# Designing a minibinder against a putative cysteine synthase

The target is a putative cysteine synthase from Sinorhizobium fredii. Its site combines hydrophobic helical surface, glycine-rich loops with exposed backbone, and an acidic patch. The binder is a helical protein of 116 residues.

Target sequence: MLHTTVTQLIGQTPVMSIDVPGRNATLVLKIEKNNPGGSMKDRMARSMVIAALQDGRLPPGGTIVESSSGNTGTGLALAALEFGLRFIAVVDHHAAPDKIRMMRALGAEIRYVEGDFREDEVAVVERQRLAAQLGAQLPGALFMNQSDNPANPEGYTGLVDELVAQLPDGIDAFVGCVGTGGSMTGISQRLKRNNPAVRTIAVEPAGSIVFGKPGHPYYQSGTGTPAGDEVGKVLDYGCIDEGVQVTDTQAFETARYIARRKGLLVGGSTGGAIYKALEFIGAGKLTGTVVTTVADGGEKYLGTIFDEEWMAKRRLLDPAIAAQLDGWLFGKARAA

Starting binder: SPEELFRQAYKYLLMGRFEEALKRLEEVVKENPDHPRALYQIALVHFWQGNTEKSIETFERAIEVDPSNVLYWAWLAFLLYRTGRPEEARKVLEEGLQRFPESERLKELLERLKKE

Modelled complex:
Amino acid sequence: MLHTTVTQLIGQTPVMSIDVPGRNATLVLKIEKNNPGGSMKDRMARSMVIAALQDGRLPPGGTIVESSSGNTGTGLALAALEFGLRFIAVVDHHAAPDKIRMMRALGAEIRYVEGDFREDEVAVVERQRLAAQLGAQLPGALFMNQSDNPANPEGYTGLVDELVAQLPDGIDAFVGCVGTGGSMTGISQRLKRNNPAVRTIAVEPAGSIVFGKPGHPYYQSGTGTPAGDEVGKVLDYGCIDEGVQVTDTQAFETARYIARRKGLLVGGSTGGAIYKALEFIGAGKLTGTVVTTVADGGEKYLGTIFDEEWMAKRRLLDPAIAAQLDGWLFGKARAA
Amino acid sequence: SPEELFRQAYKYLLMGRFEEALKRLEEVVKENPDHPRALYQIALVHFWQGNTEKSIETFERAIEVDPSNVLYWAWLAFLLYRTGRPEEARKVLEEGLQRFPESERLKELLERLKKE
Repeated sequence: MLHTTVTQLIGQTPVMSIDVPGRNATLVLKIEKNNPGGSMKDRMARSMVIAALQDGRLPPGGTIVESSSGNTGTGLALAALEFGLRFIAVVDHHAAPDKIRMMRALGAEIRYVEGDFREDEVAVVERQRLAAQLGAQLPGALFMNQSDNPANPEGYTGLVDELVAQLPDGIDAFVGCVGTGGSMTGISQRLKRNNPAVRTIAVEPAGSIVFGKPGHPYYQSGTGTPAGDEVGKVLDYGCIDEGVQVTDTQAFETARYIARRKGLLVGGSTGGAIYKALEFIGAGKLTGTVVTTVADGGEKYLGTIFDEEWMAKRRLLDPAIAAQLDGWLFGKARAA
Repeated sequence: SPEELFRQAYKYLLMGRFEEALKRLEEVVKENPDHPRALYQIALVHFWQGNTEKSIETFERAIEVDPSNVLYWAWLAFLLYRTGRPEEARKVLEEGLQRFPESERLKELLERLKKE
């Protein structure tokens, strides 16, 4: 199809399967890194902007504001360009320079929070406060507020419709990462409306507080809720059958494993979701068609996850993980 | 029903399925040619698809149907300016400000045109 705008390239992403024949399961990867902004967040960014334009909260030529230096910021910068809006990304000094450069290349205005910050949780609160303030005070501005915006989860209903069309034999389980809860909620609610029996498993980093575990630092980006932050109000716990934690080592070693064995560069949160999906399959807890998303690409993590020195310095390397994955994928089952 | 078609169109818009949304919106307008909310959404969809002249025509129609909605005036002026028609944009803003003299949005757009 010949498209005329970049936001028309969002969605219609391919699927890729990894058969686990000894476990009567197929792991299906929805390749959301193929979105033009490089992540699944393009869907929710477009949805949030469309909703605000439709109901008049955003005027023509208006300004969107958000606290993000990651995938949401990139998605909103894309949407702002296409819909004729300004975008102010509120960031702090911990933001990765390449992510800032990407947003600037897409025309985003960057606003840094200032202050005497000793810990990241203080900067998170100040970023959100400034974003809300700018949205309220600047003429024609609106804070998107992804954590409390119903258009966030609504942006993912099309992803499920694509999956249903791509997998006509059905979907038995979805294993997804949980950050704000937008994708986990939007995907799980839609899947369960189509089939109430589908299993939905939410994966958070060890140290994330989404499912009531004690908070501690973690390296996985774009997922989880760290200590000192609030769980996203968009998260619907009622559509989640089980919440589980994945360590940074498990997530990152799995991302490295998938790169070497399948030639697919996935991000850290994807590594975590794949690890847990395969663990559940290996334990016999999931069978049939098990779906997860490749939320973003490993290309963004070449200086971290895929850098041996970076991993070693943080004590994140563990060759036992590859052996676990081999056991789950290939096991001792014979070909029939 | 026209209201069900409108709701279906909105769901498609949030998914970015603009052609499917447009089909439902056009059915609404076929049954009620003076449905201002549907005309508004059709105009936006044309803009989002890069069909800017059709978007402008549809916003002009929306103003004919409901001249009391300041947002239609703001969109029309904005689109005229973006397509290199600043004198037409200025005329729309000035006419709009006669109807809505306290509109901060129309005032803001007019100030942008003066600076550019």

Every structure and binding outcome here is computed, and none comes from experiment. Each trial alters the parent, the best design so far, and changes carry forward only when a variant becomes the parent.

## The central helix and neighbouring loops

Trial 1 combines Phe47Gly and Phe78Thr. Binder Phe47 rests against target Phe83, while binder Phe78 covers target Pro60, Gly61 and Gly84. The variant is predicted to bind far more weakly. Gly47 makes no lasting contact, and Thr78 reaches only target Pro60. Lost hydrophobic burial is a likely cause, and glycine may also destabilize the binder's third helix.

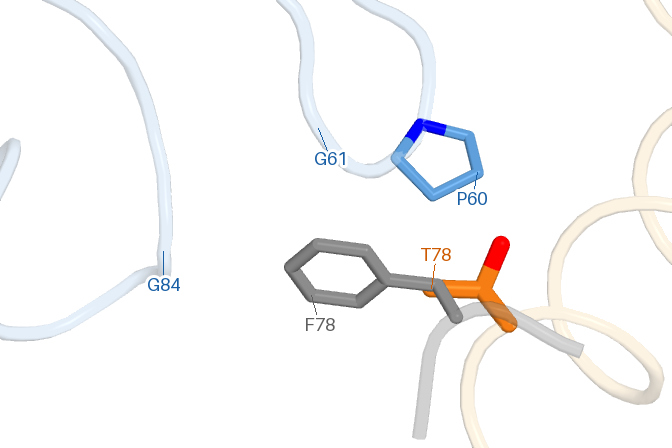
Phe78Thr beside target Pro60, Gly61 and Gly84, with the old side chain gray, the new one orange and target residues blue. Throughout, dashed lines are the polar contacts of just the one model drawn; some don't hold up in repeat predictions, and the text doesn't count them.

Trial 2 makes Leu13Phe and Gln41Asn. The leucine grazes target Ile50 and Gln54, and the binder's glutamine lies against that same Gln54. Predicted binding is reduced. Phe13 now packs against target Gln54 and Asn41 hydrogen-bonds to it, but binder Leu14 loses target Ile50. The larger ring may disturb its neighbour's fit.

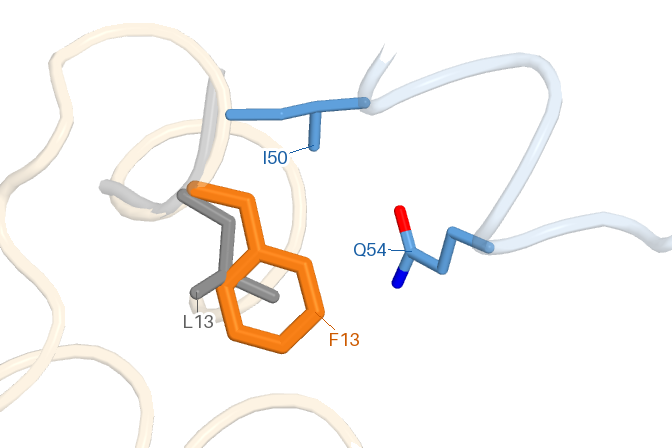
Leu13Phe with target Ile50 and Gln54.

Trial 3 pairs Gln41Asn, beside target Gln54, with Arg112Gln. Binder Arg112 hydrogen-bonds to the backbone of target Gly61 and lies near target Arg86. The pair is predicted to strengthen binding slightly, and this variant becomes the parent. Asn41 keeps the packing against target Gln54 and adds a hydrogen bond, while Gln112 has no persistent partner. The shorter amide may be better placed, and removing a positive charge may ease repulsion.

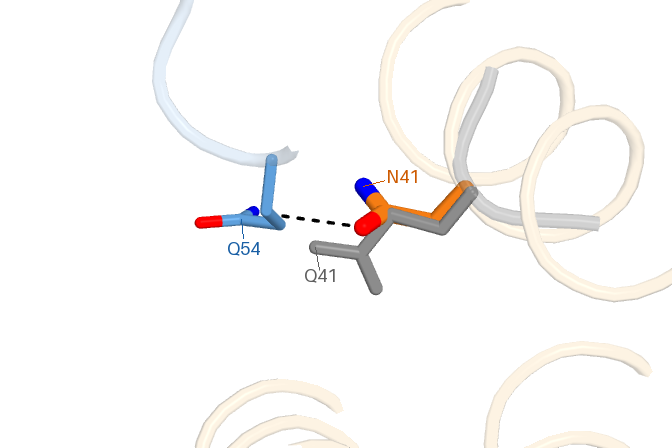
Gln41Asn with target Gln54.

Trial 4 introduces Phe47Met and Gln112Arg. In this parent, Phe47 only brushes target Glu82 and Phe83, and Gln112 is unengaged. Predicted binding is essentially unchanged. Met47 finds no regular partner, Arg112 skims target Pro60 and Gly61, and binder Asn41 loses its hydrogen bond. With the ring so lightly engaged, another large hydrophobic side chain may serve equally well.

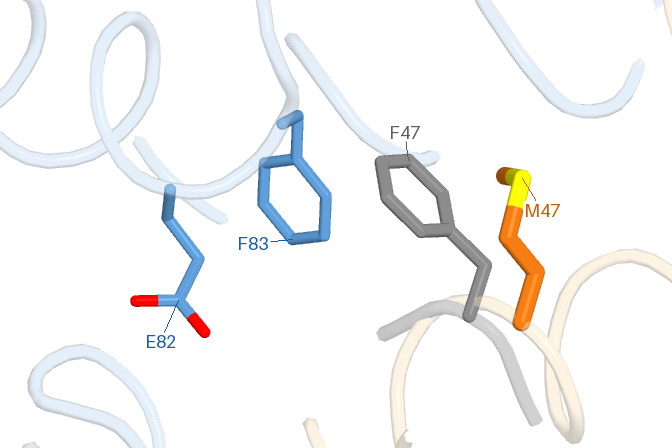
Phe47Met with target Glu82 and Phe83.

In trial 5, Leu44Phe accompanies Gln112Arg. Binder Leu44 lightly touches target Leu53 and Gln54, whereas Gln112 has no lasting contact. Together the changes are predicted to impair binding. Phe44 packs against those target residues, and Arg112 hydrogen-bonds to the backbone of target Gly61. These added contacts do not explain the decline.

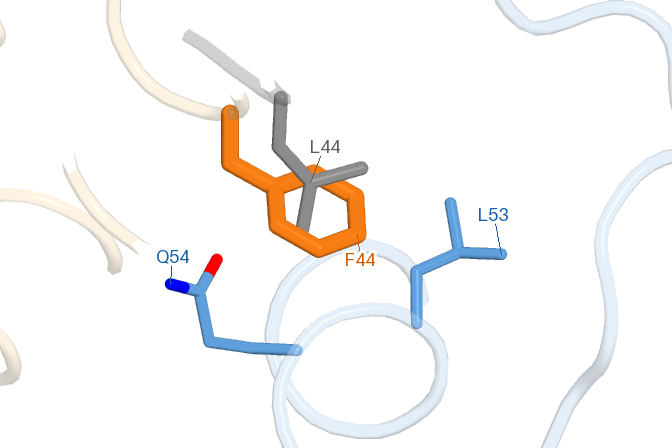
Leu44Phe with target Leu53 and Gln54.

Trial 6 replaces the same lightly engaged leucine and free glutamine through Leu44Ile and Gln112Arg. This is predicted to be severely damaging. Ile44 has no stable contact, and the salt bridge from binder Lys11 to target Glu154 disappears. Arg112 bonds to target Gly61 but sits near the like charge of target Arg86. Leucine's shape may suit position 44 better than a ring or a beta-branched chain, although neither replacement is tested alone.

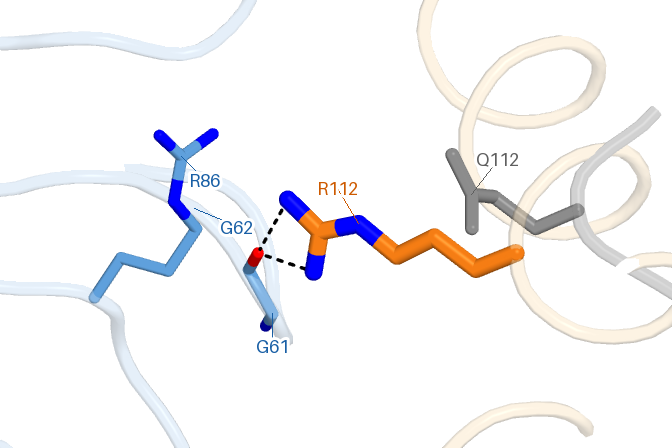
Gln112Arg with target Gly61, Gly62 and Arg86.

## The binder's first helix and the target's Pro60 loop

Trial 7 combines Lys11Ala with Gln112Arg. The lysine forms the salt bridge to target Glu154, and the glutamine has no regular partner. The variant is predicted to bind more tightly and becomes the parent. Ala11 makes no lasting contact, while Arg112 packs against target Gly61 and bonds to its backbone. Binder Tyr40 and Arg105 gain hydrogen bonds to the backbones of target Gln54 and Gly56, respectively, and binder Leu44 settles against target Gln54. Since Gln112Arg brings no gain in its earlier pairings, alanine is plausibly involved, perhaps by letting the binder seat differently, but its effect is not isolated.

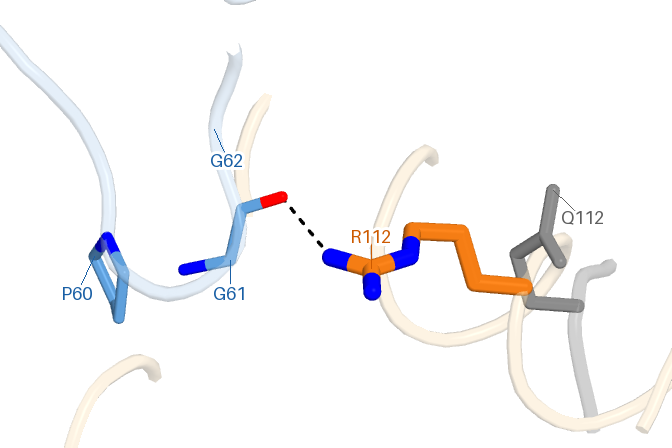
Gln112Arg with target Pro60, Gly61 and Gly62.

Trial 8 makes Ala11Lys and Ala74Gly. Binder Ala11 is unengaged, while Ala74 sits against target Pro60. The changes are predicted to weaken binding. Lys11 does not recover its salt bridge, Gly74 scarcely reaches the proline, and the recently gained contacts with target Gln54 vanish. The returning lysine, the missing methyl group or glycine's flexibility could each contribute.

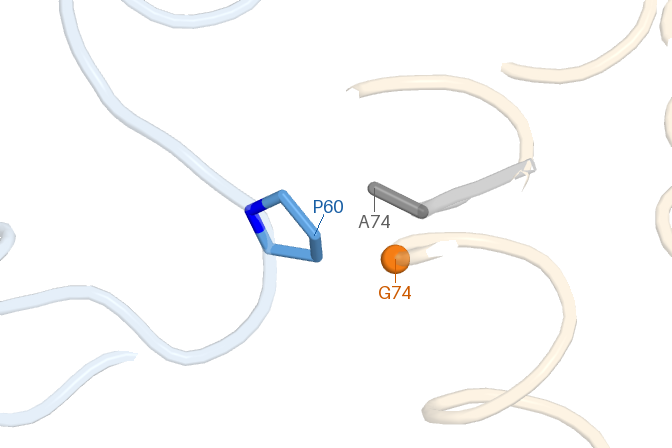
Ala74Gly with target Pro60.

Trial 9 brings Leu13Met and Phe78Trp. The leucine grazes target Ile50 and Gln54, and the phenylalanine covers target Pro60, Gly61 and Gly84. Predicted binding is improved, making this the parent. Both new residues keep their predecessors' contacts, so the partners alone offer no explanation. A broader indole ring may cover the proline and glycines more fully, though methionine could also contribute.

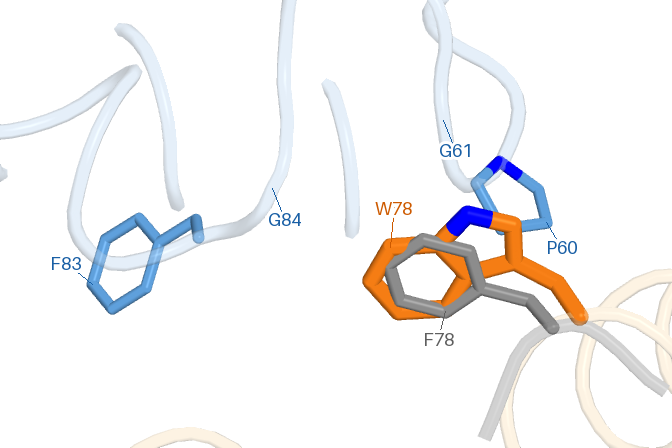
Phe78Trp with target Pro60, Gly61, Phe83 and Gly84.

Trial 10 makes Ala11Arg, His46Tyr and Leu109Tyr, all at positions without persistent target contact. The variant is predicted to bind about as tightly as the parent. Arg11 and Tyr46 remain unengaged, while Tyr109 packs against target Pro60 and hydrogen-bonds to its backbone. Binder Arg105 loses its bond to target Gly56, so gain and loss may cancel.

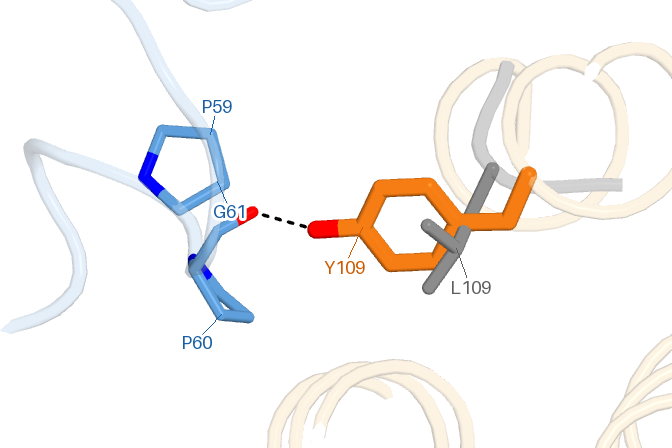
Leu109Tyr with target Pro59, Pro60 and Gly61.

## The acidic patch and adjoining hydrophobic surface

Trial 11 joins Met15Arg to Leu109Tyr. Binder Met15 lies against target Thr157 and Gly158 and hydrogen-bonds through its backbone to target Arg46; Leu109 has no regular partner. The changes are predicted to be tolerated, without real gain, and the parent stays. Arg15 preserves those contacts and adds a salt bridge to target Asp161, but nearby target Arg190 may offset the attraction. Tyr109 again bonds to target Pro60 as the bond to target Gly56 is lost.

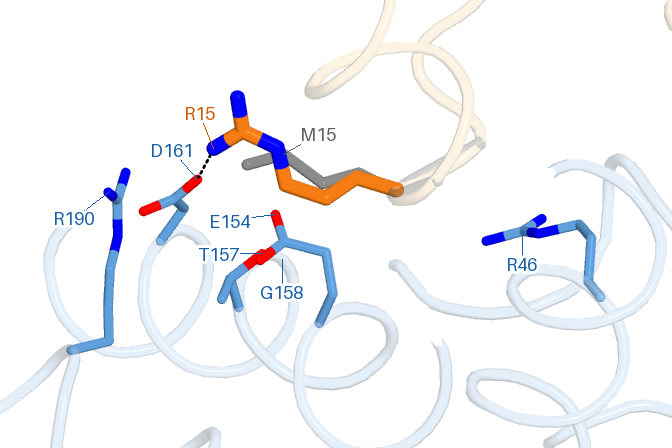
Met15Arg with target Arg46, Glu154, Thr157, Gly158, Asp161 and Arg190.

Trial 12 isolates Met15Arg, replacing the methionine beside target Arg46, Thr157 and Gly158. Predicted binding stays about the same. Arg15 hydrogen-bonds to target Thr157 and pairs with target Asp161, while binder Arg17 loses its own bridge to that aspartate. The arginine probably just takes over an existing interaction, again close to the positive charge of target Arg190.

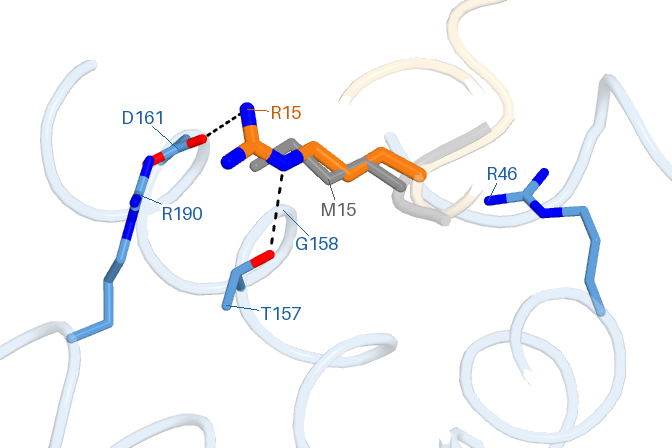
Met15Arg with target Arg46, Thr157, Gly158, Asp161 and Arg190.

Trial 13 tests Phe18Met alone, replacing a ring that rests on target Ile50. It is predicted to weaken binding. Met18 only brushes the isoleucine, and binder Tyr40, Gln49 and Arg105 lose hydrogen bonds to target Gln54, Thr4 and Gly56, respectively. Despite some new packing elsewhere, these scattered losses suggest that the rigid ring helps position the whole binder.

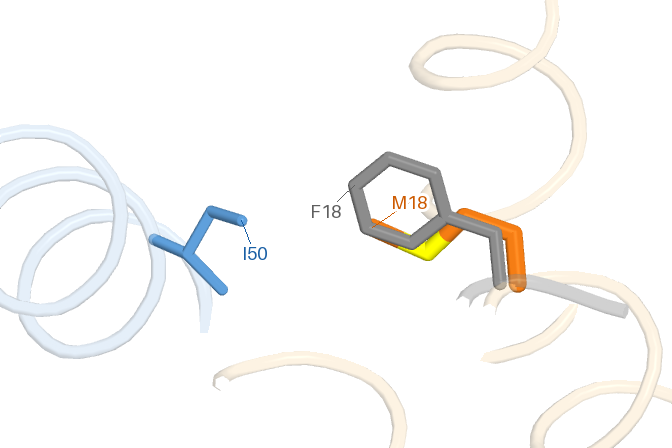
Phe18Met with target Ile50.

Trial 14 combines Phe6Met, Ala11Arg and Met15Arg. Of the old residues, only Met15 consistently meets the target, at Arg46, Thr157 and Gly158. Predicted binding is slightly reduced. Met6 stays unengaged, Arg11 grazes target Glu154, and Arg15 again replaces binder Arg17 at target Asp161. Binder Leu14 and Arg105 lose packing against target Ser47 and Pro59, which may outweigh packing gained elsewhere.

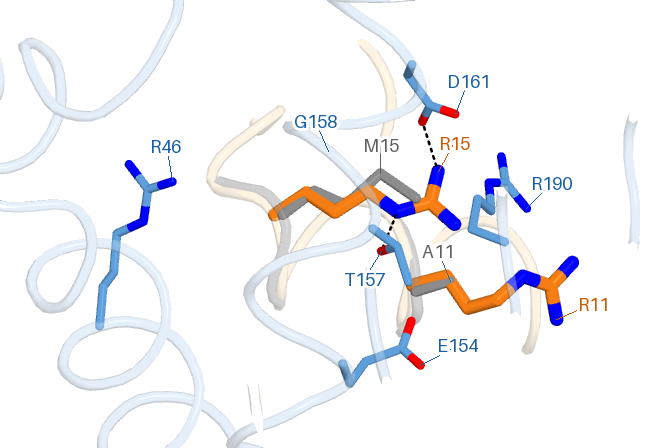
Met15Arg and Ala11Arg with target Arg46, Glu154, Thr157, Gly158, Asp161 and Arg190.

## The whole interface

The best design comes from trial 9 and is predicted to bind far more tightly than the start, with a confidently modelled interface. It carries Lys11Ala, Leu13Met, Gln41Asn and Phe78Trp, with position 112 back to arginine.

Final binder: SPEELFRQAYAYMLMGRFEEALKRLEEVVKENPDHPRALYNIALVHFWQGNTEKSIETFERAIEVDPSNVLYWAWLAWLLYRTGRPEEARKVLEEGLQRFPESERLKELLERLKKE

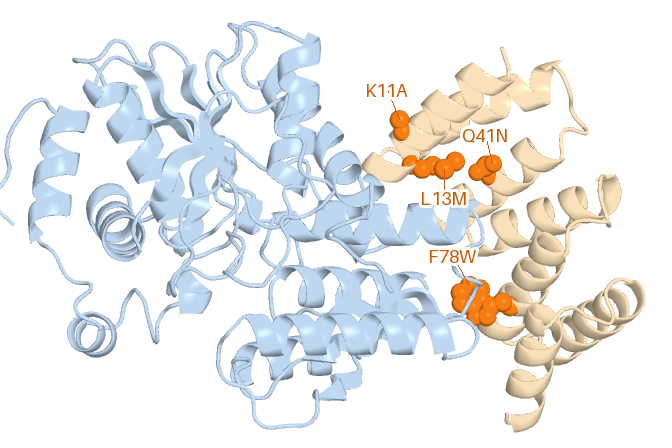
The final complex, with the target pale blue, the binder pale orange and side chains that differ from the start as orange spheres.

The predictions favor hydrophobic cover over the target's Ile50 and Phe83, supplied by binder Leu14, Phe18, Phe47 and Trp48. Around target Gln54, they favor packing from binder Tyr10 and Leu44 alongside hydrogen bonds from Tyr40 and Asn41. The target's Pro60 loop suits a small Ala74 beside the broad rings of binder Trp75 and Trp78, with Arg105 bonding to nearby target backbone. At the acidic patch, binder Met15 and Arg17 appear sufficient, and position 11 can be small and uncharged.

The predictions disfavor methionine at binder position 18. On the less direct evidence of combined changes, they also disfavor glycine at 47 or 74, threonine at 78, phenylalanine at 13, and phenylalanine or isoleucine at 44. Extra positive charge facing the acidic patch brings no predicted benefit, even when it forms a salt bridge.